# Minibinder edits against ribonuclease P protein component

The target was the ribonuclease P protein component.

Target sequence: MPVTTLPVNKFPVQIGFSASTRRFPHATDRNRIKRLSREAWRLQKQELYDHLHAESRQLAVFLIYTDKKIADFSTLQAKISVILKQLKNSY

Starting binder: SMRRNVFKIKKPVTVEQVFEVIERIQEVDDEFADKGLLRFSDYFNGFIVRVGLYEGGKLYLEVDVGNAPPAFVERVKELLEEIVNVPVEVEVQ

Structure prediction before any mutation:
Amino acid sequence: MPVTTLPVNKFPVQIGFSASTRRFPHATDRNRIKRLSREAWRLQKQELYDHLHAESRQLAVFLIYTDKKIADFSTLQAKISVILKQLKNSY
Amino acid sequence: SMRRNVFKIKKPVTVEQVFEVIERIQEVDDEFADKGLLRFSDYFNGFIVRVGLYEGGKLYLEVDVGNAPPAFVERVKELLEEIVNVPVEVEVQ
């Protein structure tokens, strides 16, 4: 079985986080952005996951941070809240 | 409302292909900055969002490049066609 094949029913969402290499050339900054974004997602994801589970739907989602500056956690949380709502409404 | 350029890939993709798309789009953005061409900017409050939809155990990819300049959109079309080996069309929403 190809390594890149995703199994059906493994969590309703597979999520990947990335940060723009051009805007953030230092790996330390990219890692911090990814960790903060992952935590912001984790804290707010349940409503989307419950919706997708009820609909028997599965997504792969990739978030790429492209702002010029590392936002503080509350700002990232607000940005990701908007994304989660849009995903729920679209899928 | 802002016009958005969305590529909907009609054939299943692998996760490896999705990772390559992500890396290649970042390279195109760097290339445009190096040449002094117009650059793509943020779409969702500092995030570019890519979504794959699983249907029947297969992954389908959408690539939303927002209101990117036409030259950037064409470059993304080219890289997508290279990666997925089928013609790809942009849909303006």

All structures and outcomes were predicted computationally, and none was tested experimentally.

## 1. Asp30Arg

Asp30, in the binder's first helix, formed a salt bridge with target Arg22. Adding Asp30Arg was predicted to weaken binding, so the starting design remained the incumbent. No reliable pose emerged, plausibly because like charges had replaced an attractive pair.

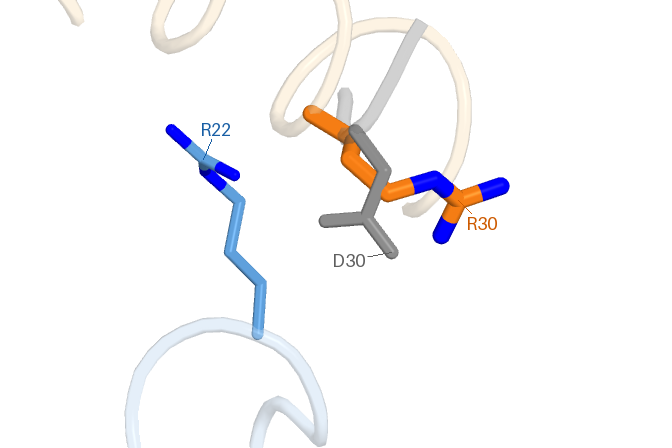
Asp30Arg near target Arg22, with the old side chain gray, the new one orange and target residues blue. Each close-up shows one of several predicted models, with close polar atoms joined by dashes; some don't hold up in repeat predictions, and the text doesn't count them.

## 2. Asp29Ser

Neighboring Asp29 had no consistent target contact. In the model, Asp29Ser favored complex formation, and this candidate became the incumbent. Ser29 only grazed target Arg23, but binder Asp34 gained a salt bridge to target Arg22, and binder Arg4 met target Gln86. The benefit was probably indirect.

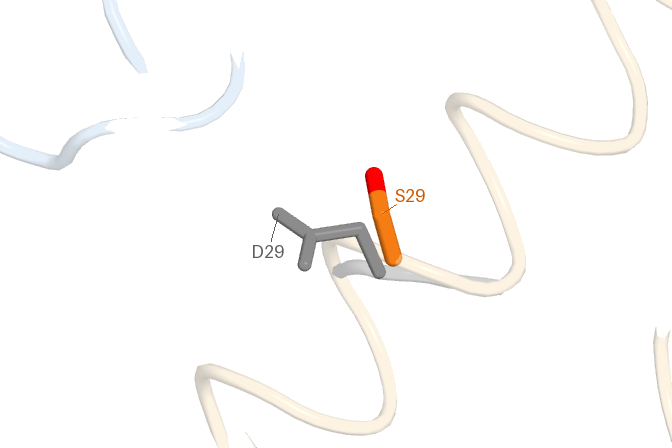
Asp29Ser, with the old binder overlaid on the new pose and no target residue close enough to draw.

## 3. Asp30His/Phe44Leu/Leu59Met

Binder Asp30 now hydrogen-bonded to target Ser20, lay against Arg22 and paired with Arg23. Phe44, in the second helix, touched target Gln86, while Leu59, in the third strand, brushed target Leu6. The candidate was predicted to bind far more weakly than the incumbent and had no dependable pose. Losing the Asp30 charge was a plausible cause, although no edit was isolated.

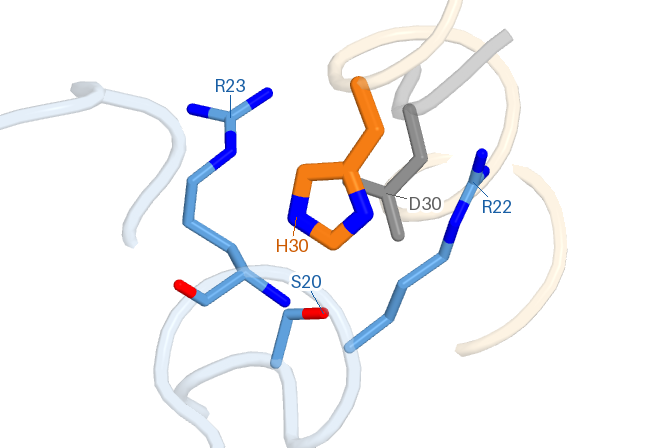
Asp30His with target Ser20, Arg22 and Arg23.

## 4. Tyr54Lys

Tyr54, in the binder's second strand, made side-chain contact and a backbone hydrogen bond with target Gln58. Tyr54Lys made little difference to predicted binding and was not retained. Lys54 had no steady partner and the pose shifted. Binder Phe19 gained target Leu6 while binder Val18 lost target Phe62, suggesting that contacts had been traded.

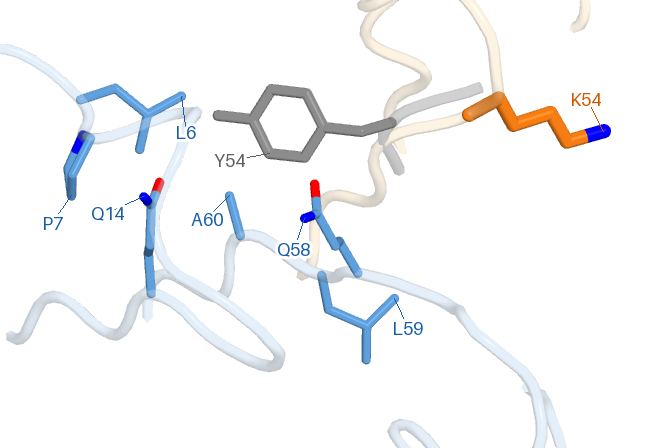
Tyr54Lys with target Leu6, Gln14, Gln58, Leu59 and Ala60.

## 5. Gly46Glu/Leu59Phe

Binder Gly46, in the loop before the second strand, hydrogen-bonded through its backbone to target Thr66, and binder Leu59 lightly touched target Leu6. The pair appeared to disfavor the modelled complex and was dropped. In a different pose, Glu46 met target Leu63 and Phe59 met target Thr4. The lost Thr66 bonds may have mattered, but either edit could have been responsible.

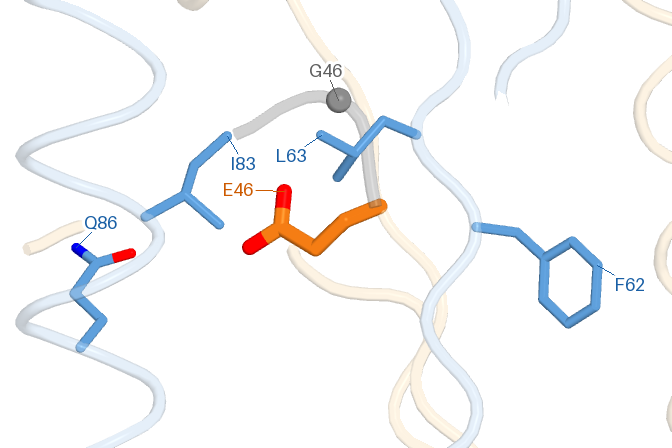
Gly46Glu with target Phe62, Leu63, Ile83 and Gln86, the old binder overlaid on the new pose.

## 6. Asn45Asp

Binder loop residue Asn45 rested against target Lys79. The candidate's predicted binding was about equal to the incumbent's, which stood. Asp45 touched target Lys79 and Val82 but formed no salt bridge, perhaps explaining why the added charge brought no benefit.

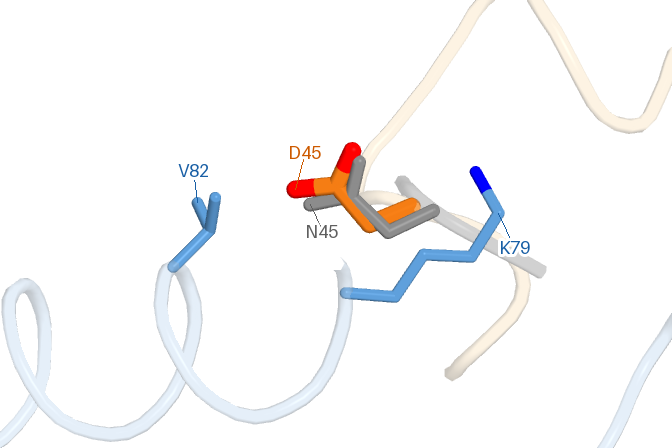
Asn45Asp with target Lys79 and Val82.

## 7. Ile48Leu

Ile48, in the binder's second strand, paired through its backbone with target Ile64 and contacted Thr66. Ile48Leu left predicted binding essentially unchanged and was not kept. Leu48 preserved both interactions and also leaned on target Ile64, while binder Phe47 reached target Ser37. Either hydrophobic isomer apparently suited the site.

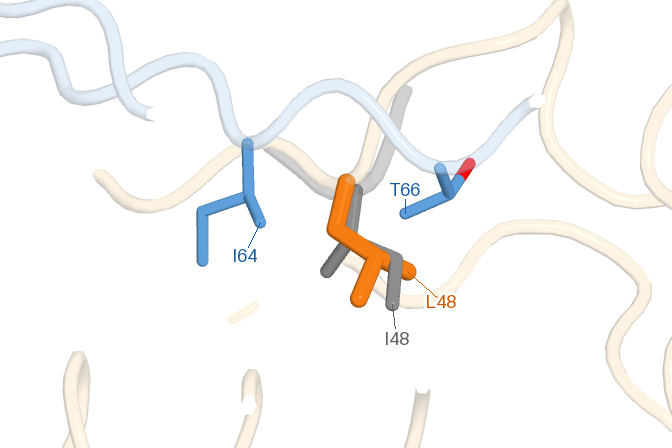
Ile48Leu with target Ile64 and Thr66.

## 8. Glu62Lys

Glu62, in the binder's third strand, lay against target Tyr91 and hydrogen-bonded to it. Relative to the incumbent, Glu62Lys disfavored the predicted complex and was discarded. The pose was uncertain. Lysine cannot accept a hydrogen bond as a carboxylate does, which may have contributed.

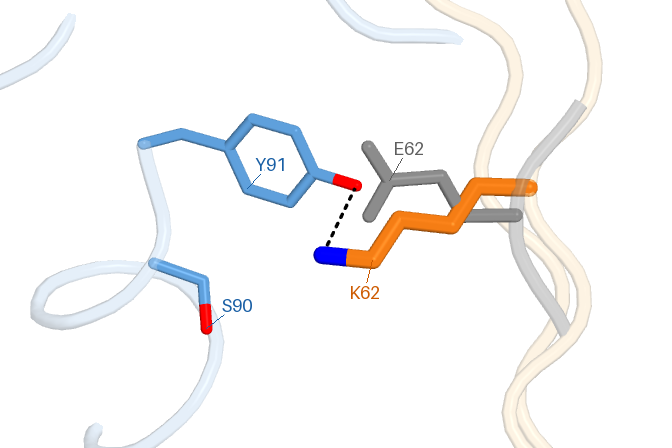
Glu62Lys with target Ser90 and Tyr91.

## 9. Gly46Arg/Glu62Arg

Binder Gly46 and Glu62 hydrogen-bonded to target Thr66 and Tyr91, respectively. This candidate was expected to bind about as well as the incumbent, which was kept. Arg46 retained backbone bonding to target Thr66, and Arg62 lay against target Tyr91 without a hydrogen bond. Neither Gly46 nor an acid at binder position 62 therefore seemed indispensable, although the edits may have offset each other.

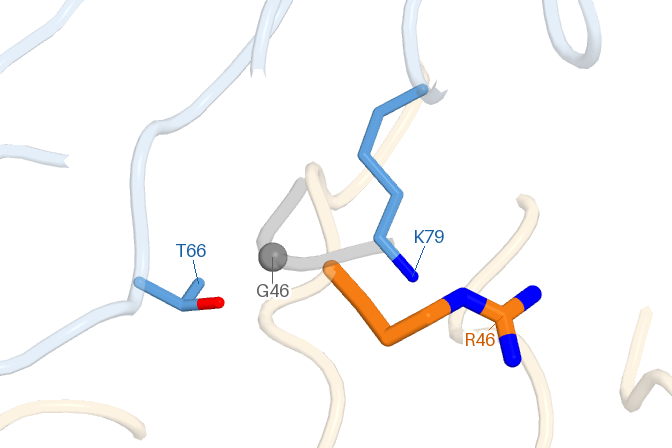
Gly46Arg with target Thr66 and Lys79.

## 10. Phe19His/Ile22Leu/Asn45Asp

In the binder's first helix, Phe19 touched target Phe62, and Ile22 touched target Phe62 and Ile64. Binder Asn45 met target Lys79. Together, the edits were predicted to tighten binding, and all were carried forward. His19 had no steady contact, Leu22 kept only target Ile64, and Asp45 made a backbone hydrogen bond to target Lys79. Binder Val18 also lost target Phe62. These contacts did not readily explain the gain, though Asn45Asp alone had been neutral.

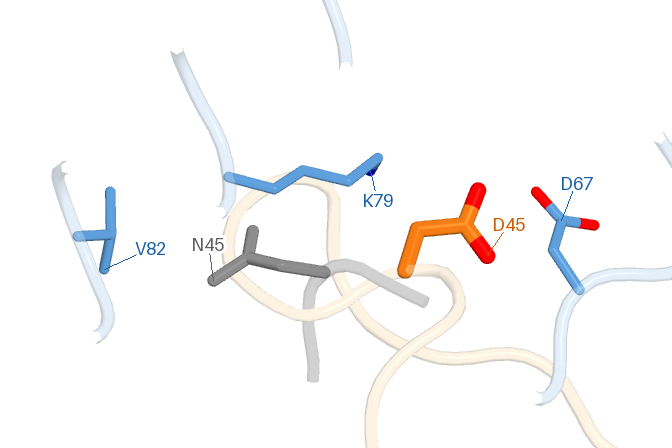
Asn45Asp with target Asp67, Lys79 and Val82.

## 11. Leu53Ile

Leu53, in the binder's second strand, contacted target Arg57, Leu59 and Tyr91. Leu53Ile favored complex formation in the model and entered the incumbent. Ile53 kept only target Leu59 and Tyr91. Its beta-branched side chain may have better supported the strand conformation.

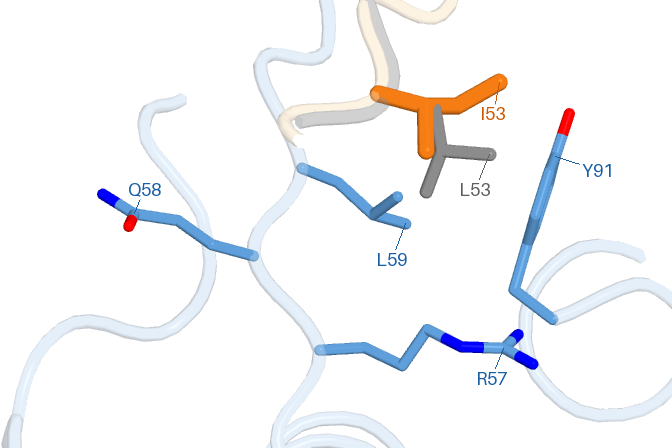
Leu53Ile with target Arg57, Gln58, Leu59 and Tyr91.

## 12. Asp45Asn

Binder Asp45 made a backbone hydrogen bond to target Lys79. The candidate restoring asparagine was predicted to bind more tightly and replaced the incumbent. Asn45 scarcely touched target Lys79, so contacts offered no explanation. The result suggested that the gain in candidate 10 had come from its helix edits.

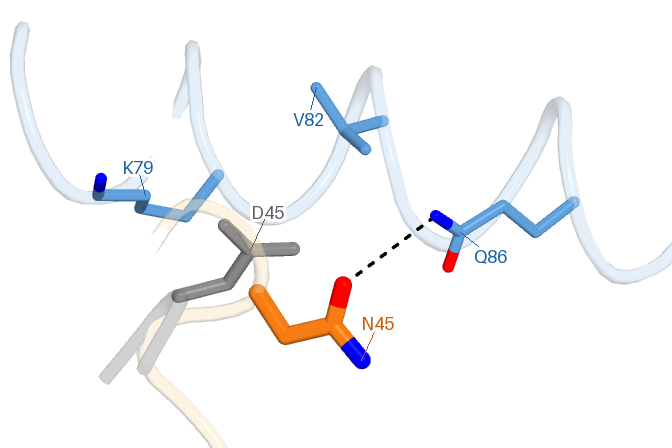
Asp45Asn with target Lys79, Val82 and Gln86.

## 13. Phe47Ile

Phe47, in the binder's second strand, nestled among target strand residues Leu63, Ile64 and Tyr65 and helix residues Leu76, Ile80 and Ile83. Phe47Ile greatly weakened predicted binding and was rejected. Ile47 instead touched target Ile64 and Thr66, with a backbone bond to Ile64. Binder Ile53 lost target Leu59, and binder Tyr54 lost target Gln58. The smaller side chain probably could not fill the pocket, letting the strand slip.

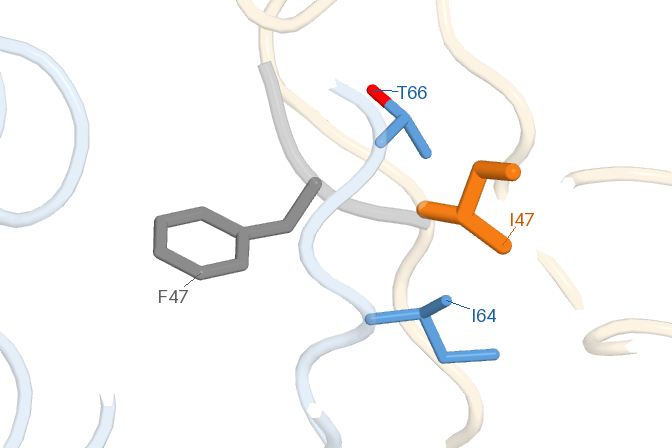
Phe47Ile with target Ile64 and Thr66, the old binder overlaid on the new pose.

## 14. Tyr43Glu/Phe44Arg/Gly52Arg

In the binder's second helix, Tyr43 made a backbone hydrogen bond to target Lys79, and Phe44 skimmed target Lys79 and Val82. Binder strand residue Gly52 paired with target Ala60. The edits strongly disfavored the modelled complex and were dropped. Both backbone interactions survived, and Arg52 pressed against target Ala60. Arg44 touched target Val82 and Ile83 and hydrogen-bonded to Gln86. Crowding, or charge beside hydrophobic residues, may have been costly, but no single edit could be blamed.

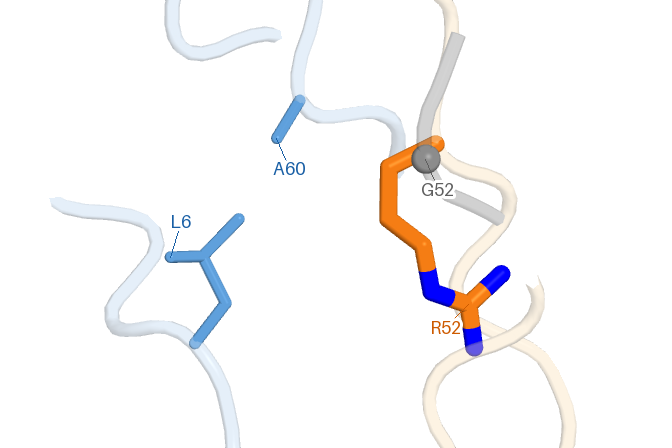
Gly52Arg with target Leu6 and Ala60.

## 15. Arg50Val/Glu62Asp

Binder strand residue Arg50 lay against target Phe62 and paired with its backbone, while binder Glu62 touched and hydrogen-bonded to target Tyr91. The candidate was expected to bind more tightly and became the incumbent. Val50 kept only the backbone bond, Asp62 kept both Tyr91 interactions, and binder Val15 and Val18 reached target Leu6. Shorter side chains may have allowed a closer fit, though their effects were not separated.

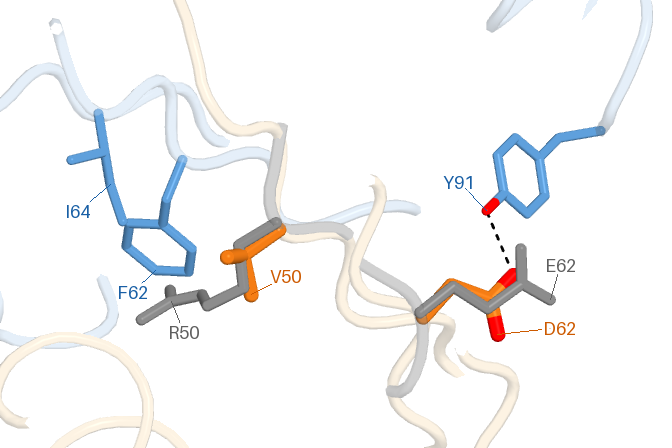
Arg50Val/Glu62Asp with target Phe62, Ile64 and Tyr91.

## 16. Glu31Met

Glu31, in the binder's first helix, made only glancing contact with target Arg22. Glu31Met had no clear effect on predicted binding, and the incumbent stood. Met31 found no steady partner, consistent with a peripheral position.

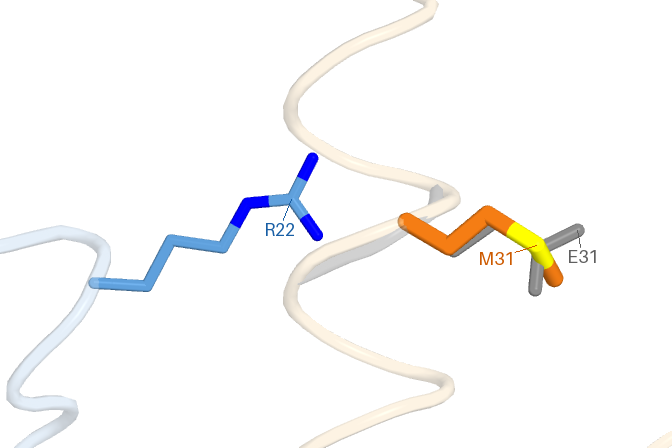
Glu31Met with target Arg22.

## Final design and target preferences

Candidate 15 was the best overall, carrying Phe19His, Ile22Leu, Asp29Ser, Arg50Val, Leu53Ile and Glu62Asp. Its interface was modelled with confidence, and its predicted binding was far better than the starting design's.

Final binder: SMRRNVFKIKKPVTVEQVHEVLERIQEVSDEFADKGLLRFSDYFNGFIVVVGIYEGGKLYLDVDVGNAPPAFVERVKELLEEIVNVPVEVEVQ

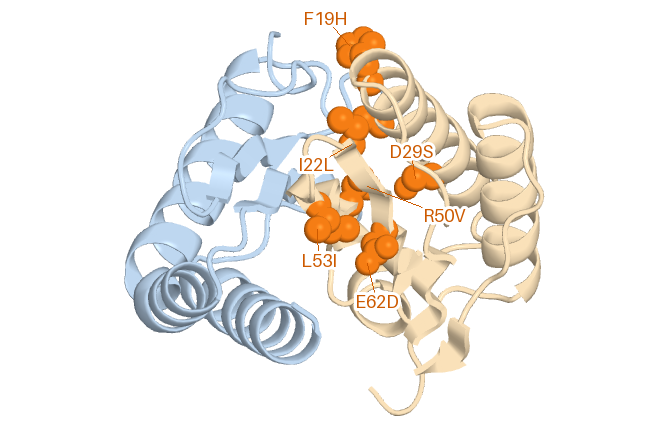
The final complex, with the target pale blue, the binder pale orange and side chains that differ from the start as orange spheres.

The predictions favored a binder strand paired along the target's strand edge, with binder positions 46, 48, 50, 52 and 54 bonding to target Thr66, Ile64, Phe62, Ala60 and Gln58, respectively. Binder position 47 needed a large aromatic side chain for the pocket between target strand and helix. Elsewhere on the binder strand, aliphatic residues suited positions 48 to 51, and isoleucine outperformed leucine at 53.

In the binder's first helix, the models favored acidic residues at 30 and 34 beside target Arg22, serine at 29, and hydrophobic residues facing target Leu6, Phe62 and Ile64. Aspartate or glutamate at binder position 62 supplied a hydrogen bond to target Tyr91, and asparagine at 45 did at least as well as aspartate.

The predictions argued against shrinking binder Phe47, reversing the charge of Asp30 or placing lysine at 62. Replacements of binder Phe44, Gly52 and Leu59 warranted caution, although they were tried only in combinations.